Mutating a nanobody against nucleoid-associated protein CA12_28400

The target was nucleoid-associated protein CA12_28400 from Alienimonas, possibly a single domain of it: MFGKLGGLGNMAALASNFGEIQKRIKEVHRKTGEMIVTGSAGEGAVEVDVTGHGEMVACRIAPALLSGPENVAQLQSLVIEASNDAGKKAKAAAKEMISREAEDLNVPGLGDMLAKVGM

The starting binder was a nanobody (VHH): QVQLVESGGGLVQAGGSLRLSCAASGSTSSIHSMGWYRQAPGKQRELVAVIRSDGTTYYADSVEGRSTISSDNAKNTVYLQLSSLKPEDTAVYYCNANLSKEFIYPSKDAYWGQGTQVTVSS

This is the structural model for those sequences.
């Protein structure tokens, strides 16, 4: 039962911890957004950069893939592959960073929770 | 081994400009990107800008439109031009070098300079 007088000290401590936890969640979210991770396909013929939030911010395509319309299917396949590779790597890198940041707060399960909300 | 030396910091009035330089030495052929981070008092270090060896650039939202990162590969030097400076830009600015083509963020394997102070007076 919240609101009982015997619990006021505990609620103040929880409120103080929530403020610090909220501040760290905001900083973790910012740090993961600052990460840039590159995925590739076709031995580098297509490269895609994504942020730790999964936002695509760059794409590099080898000029040989742009030589004619007969290459469109290959290009489409390589873009999908590079994008999926970038996303997988970015999720792994962000999860690792989130786990390290959560250890500083010493709250059980916080790292898993932050990975879900930060991604 | 890579060593990074920043320069160009100082005191400037709001609305002014500064150009920061970061000279890299040592095994510079291993560098795939270089960038600038800053740390204001009481805050965590945050991204400002990054340039890849292929010339691709990335900017933090807080400085986009007010900053330009560039490189002089012959001198192994990266520059950060800051303009329209605000008091909120006051921080120590650190140069960073990454050896990974795939992961561009401040990892434990990254190299850092000593930092250069930028102070923007109101």
């Amino acid at each position: 039962m919240f609101g009982k007088l015997g619990g006021l000290g505990n609620m103040a401590a929880l409120a103080s911890n929530f403020g610090e936890i909220q501040k760290r969640i905001k900083e973790v979210h910012r740090k993961t957004g600052e990460m840039i991770v590159t995925g590739s396909a076709g031995e580098g013929a297509v490269e895609v950069d994504v942020t730790g939030h999964g936002e695509m911010v760059a794409c590099r395509i080898a000029p040989a893939l742009l030589s004619g319309p007969e290459n469109v299917a290959q290009l489409q396949s390589l873009v999908i592959e590079a994008s999926n590779d970038a996303g997988k790597k970015a999720k792994a890198a962000a999860k690792e960073m989130i786990s390290r940041e959560a250890e500083d707060l010493n709250v059980p399960g916080l790292g898993d929770m932050l990975a879900k909300v930060g991604m | 081994q890579v060593q990074l030396v920043e320069s160009g910091g100082g005191l400037v009035q709001a609305g002014g400009s500064l150009r920061l330089s970061c000279a890299a030495s040592g095994s510079t052929s291993s560098i795939h990107s270089m960038g600038w981070y800053r740390q204001a008092p009481g805050k965590q270090r945050e991204l400002v800008a990054v340039i890849r060896s292929d010339g691709t650039t990335y900017y933090a939202d807080s400085v986009e439109g007010r900053s330009t990162i560039s490189s002089d590969n012959a001198k192994n030097t990266v520059y950060l031009q800051l303009s329209s400076l605000k008091p909120e830009d006051t921080a120590v600015y650190y140069c960073n070098a990454n050896l990974s083509k795939e992961f561009i963020y401040p990892s434990k394997d990254a190299y850092w300079g000593q930092g250069t102070q930028v102070t923007v007076s109101s």

Numbering runs sequentially along each chain, without an antibody scheme. The site on the target combined strand residues (I36, V37, T38, E47, D49, V57, A58, R60), helical residues (E27, R30, K31, E34, K89, A93, M97) and the loop residue M35. The nanobody met it with CDR2 and CDR3, while framework residues Q44 and L47 lay against the target's E27, K31 and E34. All structures and binding effects described here came from computation rather than measurement.

In the first round, R52S+Y58K+I104V made the nanobody far less likely to bind, by the model. Its R52 had hydrogen-bonded to target T38, Y58 had covered target I36, D49 and V57 while hydrogen-bonding to D49, and I104 had met target I36 through both packing and a backbone hydrogen bond. The variant had no reliable pose, and the blame could not be divided among the three mutations.

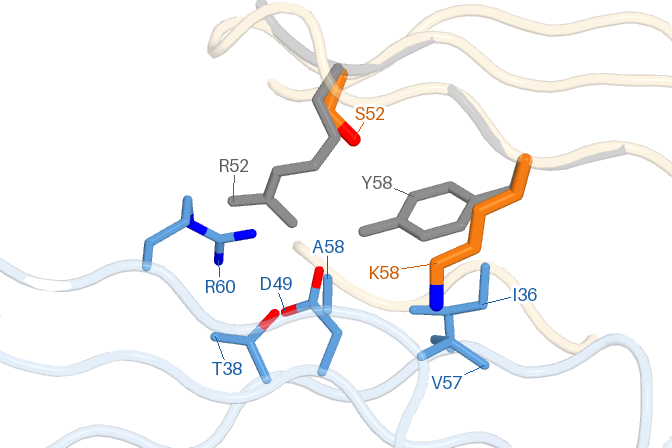
Y58K and R52S, overlaid on the earlier pose near target I36, T38, D49, V57 and R60, with old side chains gray, new ones orange and target residues blue. Only one of the repeated predictions is pictured each time, with dashes for its possible hydrogen bonds; the text goes by what most predictions agree on, which may be fewer bonds.

S100N, in CDR3, was inferior to the starting design by the score. Neither serine nor asparagine touched the target consistently, so the contacts offered no explanation.

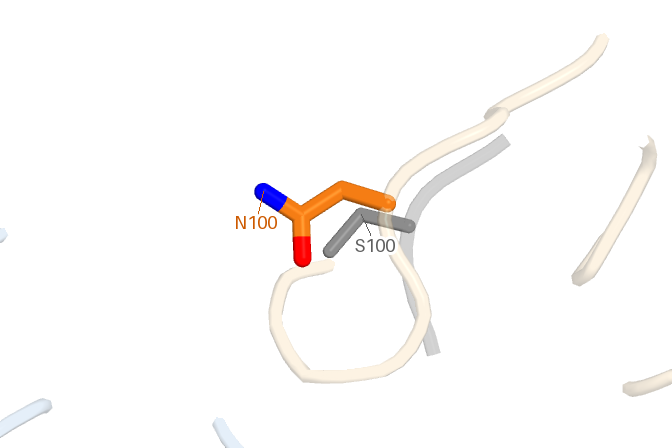
S100N, with no target residue near enough to draw.

With D54E, in CDR2, predicted affinity increased. The aspartate already formed a salt bridge with target R60, and glutamate kept it while also packing against the arginine. The extra methylene plausibly let the same charge sit more comfortably. This design became the running best.

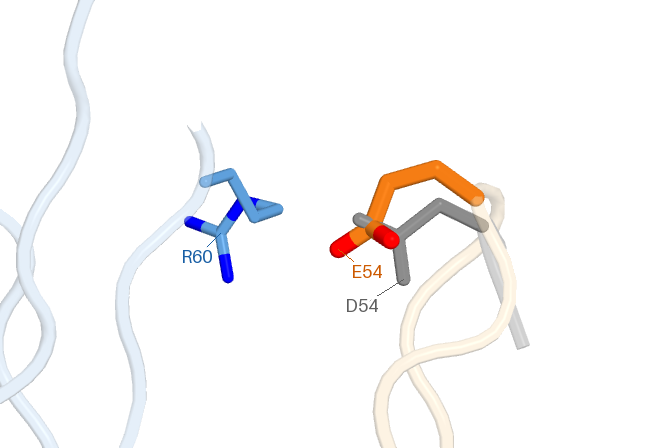
D54E beside target R60.

Nearby, T56F was predicted to destabilize the complex severely. The threonine's hydrogen bond to target R60 gave way to ring packing on A58 and R60. In addition, the binder's Y58 stopped packing on target D49, and its E54 came close to the like-charged target E47. The bulky ring seemed to have disturbed its neighbours.

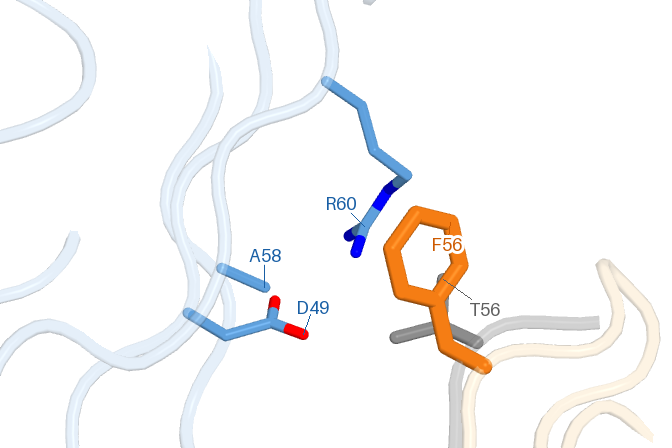
T56F with target D49, A58 and R60.

The CDR3 mutation E102W was predicted to bind much more weakly than the running best. Glutamate had made a backbone-to-backbone hydrogen bond with target T38 and a salt bridge with target K89. No trustworthy pose emerged for tryptophan, which cannot form that bridge and may also have been too large to leave the backbone pairing intact.

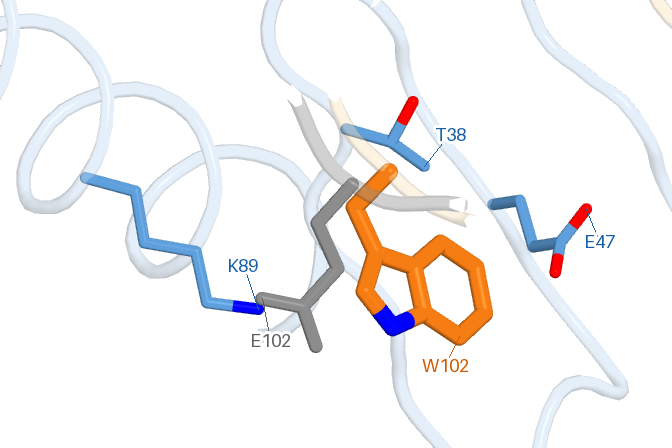
E102W, overlaid on the earlier pose near target T38, E47 and K89.

S100N+F103I+A110N, all in CDR3, proved superior by the score. Only position 103 had steady contacts: phenylalanine had packed on target V37 and A93, whereas isoleucine packed on M35 and V37. A branched aliphatic side chain may suit that hydrophobic patch, but neither F103I nor A110N was tested alone, and S100N alone had scored worse, so the gain belonged to the set. All three joined D54E in the running best.

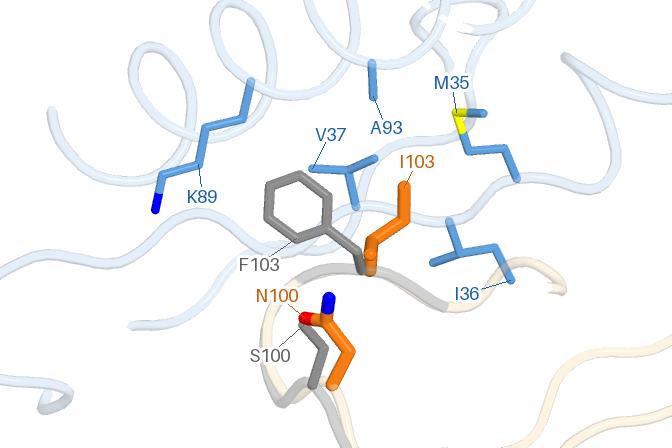
F103I and S100N, with target M35, I36, V37, K89 and A93.

T28I left predicted affinity essentially unchanged. This CDR1 position had no steady target contact with either side chain, and the mutation was not kept.

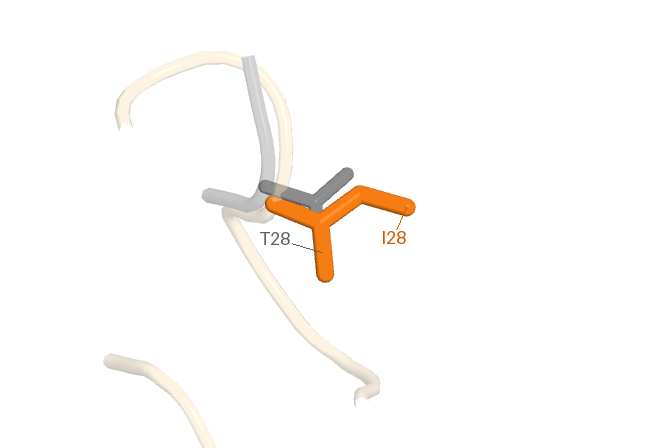
T28I, with no target residue in drawing range.

For E54W, predicted affinity decreased. Tryptophan still packed on target R60 but gave up the salt bridge. The binder's R52 gained one with target D49, which apparently did not compensate.

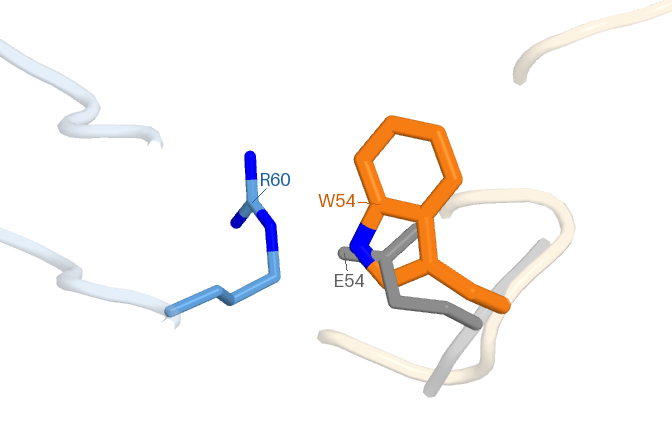
E54W against target R60.

T28I+E54D+L99P was about level with the running best by the score, and did not replace it. Positions 28 and 99 had no steady contacts before or after. Aspartate retained the bridge to target R60 but lost the packing and sat near the like-charged target E47, while the binder's I103 came off target V37. The tie suggested that glutamate's advantage over aspartate was modest or depended on the other residues present.

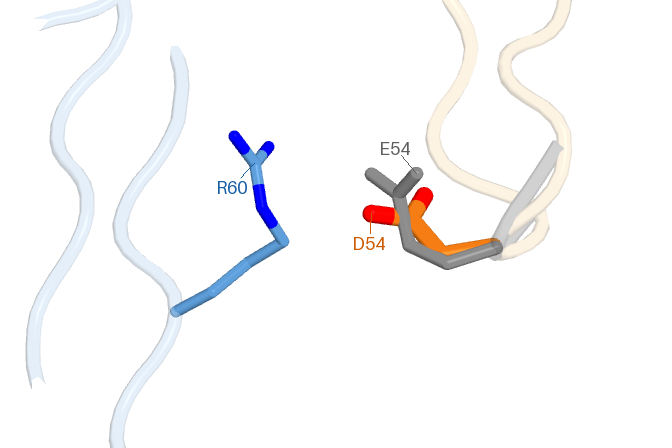
E54D next to target R60.

E54H was less likely to bind, by the model. Like tryptophan, histidine packed on target R60 without a salt bridge, and the binder's R52 again paired with target D49. Together, these variants pointed to negative charge, more than packing, as the useful property at position 54.

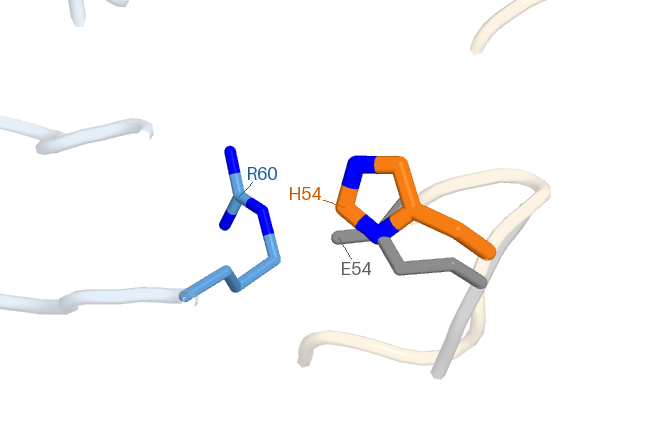
E54H alongside target R60.

The charge reversal K108E made no appreciable difference to predicted binding. This CDR3 residue had no lasting contact with the target in either form, and the running best kept its lysine.

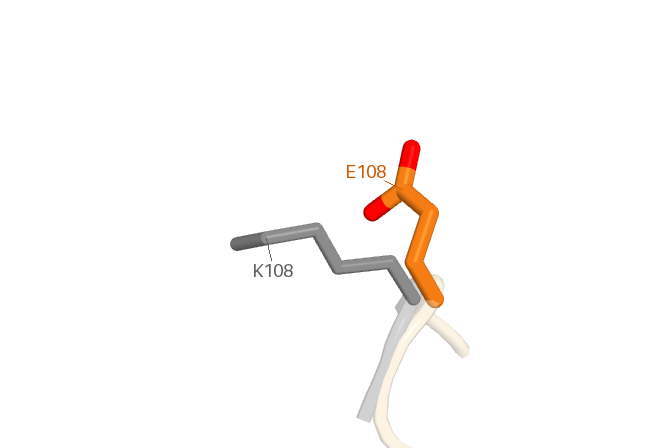
K108E, with no target residue close enough to show.

Y58E was predicted to destabilize the complex greatly, and could not be placed on the target with confidence. It removed the ring that covered target I36, D49 and V57, along with the hydroxyl that bonded to D49. In the old pose, a carboxylate would probably have been repelled by that aspartate and poorly matched to the hydrophobic residues beside it.

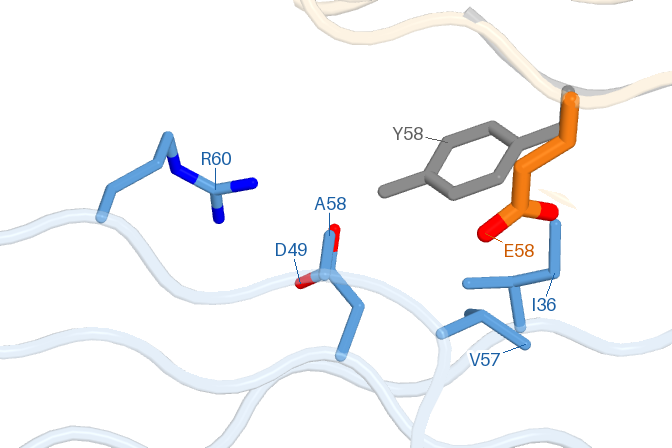
Y58E, overlaid on the earlier pose near target I36, D49, V57, A58 and R60.

R52Y was far inferior by the score, and its pose was also uncertain. In the running best, the arginine hydrogen-bonded to target T38 and packed on target R60 despite their shared charge. Removing that repulsion might have looked attractive, but a rigid ring presumably could not reproduce the arginine's reach and hydrogen bonding.

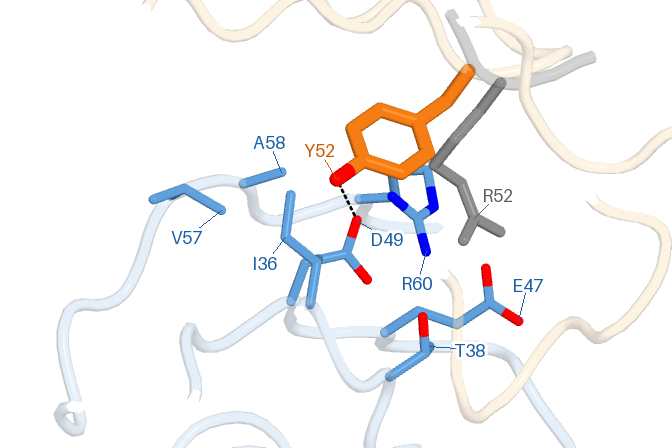
R52Y among target T38, E47, D49 and R60.

The CDR2 combination R52K+T56S+Y58F was predicted to bind more weakly. Lysine kept the hydrogen bond to target T38 and added a salt bridge to D49, but remained near R60 without packing on it. Serine hydrogen-bonded to target R60, which threonine had only grazed in the running best. Phenylalanine preserved the packing on target I36, D49 and V57 but lost the hydrogen bond to D49. The new polar contacts apparently did not outweigh the losses, though no single mutation could be blamed.

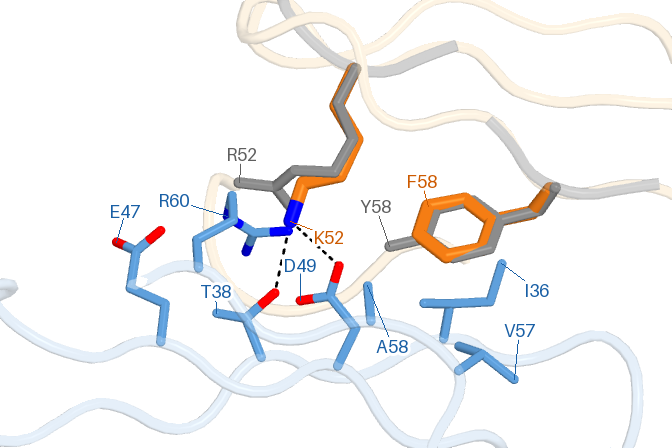
Y58F and R52K, with target I36, T38, D49, V57 and R60.

Y58W lowered predicted affinity. Tryptophan still packed on target I36 and V57, but lost both the packing and the hydrogen bond with D49. An aromatic ring thus seemed enough to hold the pose, while tyrosine was better shaped to serve the hydrophobic pair and the aspartate at once.

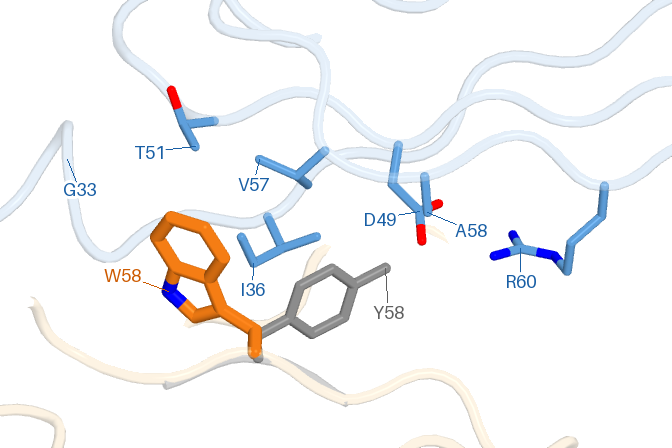
Y58W with target I36, D49 and V57.

With Y58F+E102Q+I103T, the nanobody was much less likely to bind, by the model, and no dependable pose was found. The mutations removed the hydroxyl that bonded to target D49, neutralized the partner of target K89, and put a smaller, polar residue where isoleucine had packed on target M35 and V37. The losses may have compounded, but their shares were unknown.

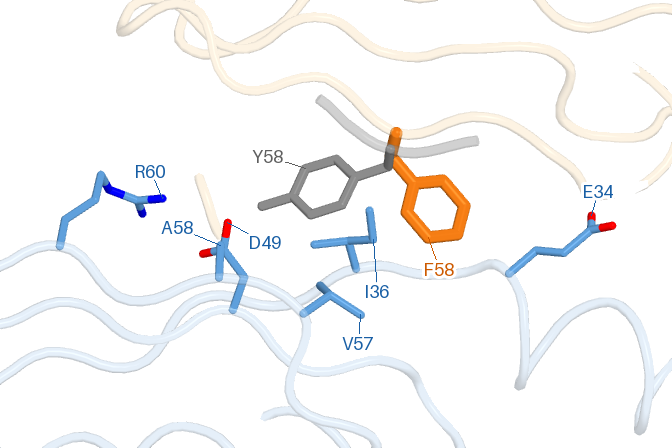
Y58F near target I36, D49 and V57.

The best design overall carried D54E+S100N+F103I+A110N. It was superior to the start by the score, and its interface was predicted with moderate confidence. Its sequence was: QVQLVESGGGLVQAGGSLRLSCAASGSTSSIHSMGWYRQAPGKQRELVAVIRSEGTTYYADSVEGRSTISSDNAKNTVYLQLSSLKPEDTAVYYCNANLNKEIIYPSKDNYWGQGTQVTVSS

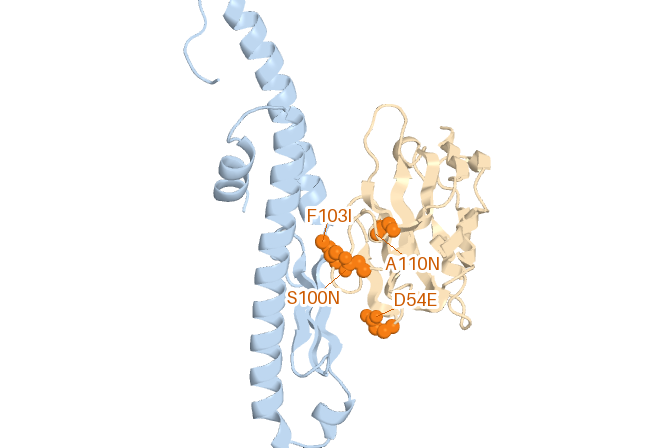
The whole final complex, with the target pale blue, the binder pale orange and side chains that differ from the start as orange spheres.

For this target, the predictions favor a CDR2 that matches the mixed chemistry of the strands: tyrosine at 58 to cover target I36 and V57 and bond to D49, arginine at 52 to reach target T38, and an acid at 54, with some preference for glutamate, to pair with target R60. In CDR3 they favor glutamate at 102 opposite target K89, backbone hydrogen bonds from 102 and 104 to target T38 and I36, and a hydrophobic residue at 103 against target M35 and V37. The binder's Y105, on target K31, M35 and M97, and its framework contacts completed the modelled interface but were never varied. The predictions argue against rings at 52, 54 and 56, tryptophan at 102, and a charged or larger residue at 58. Single mutations away from the interface, at 28, 100 and 108, brought no predicted gain.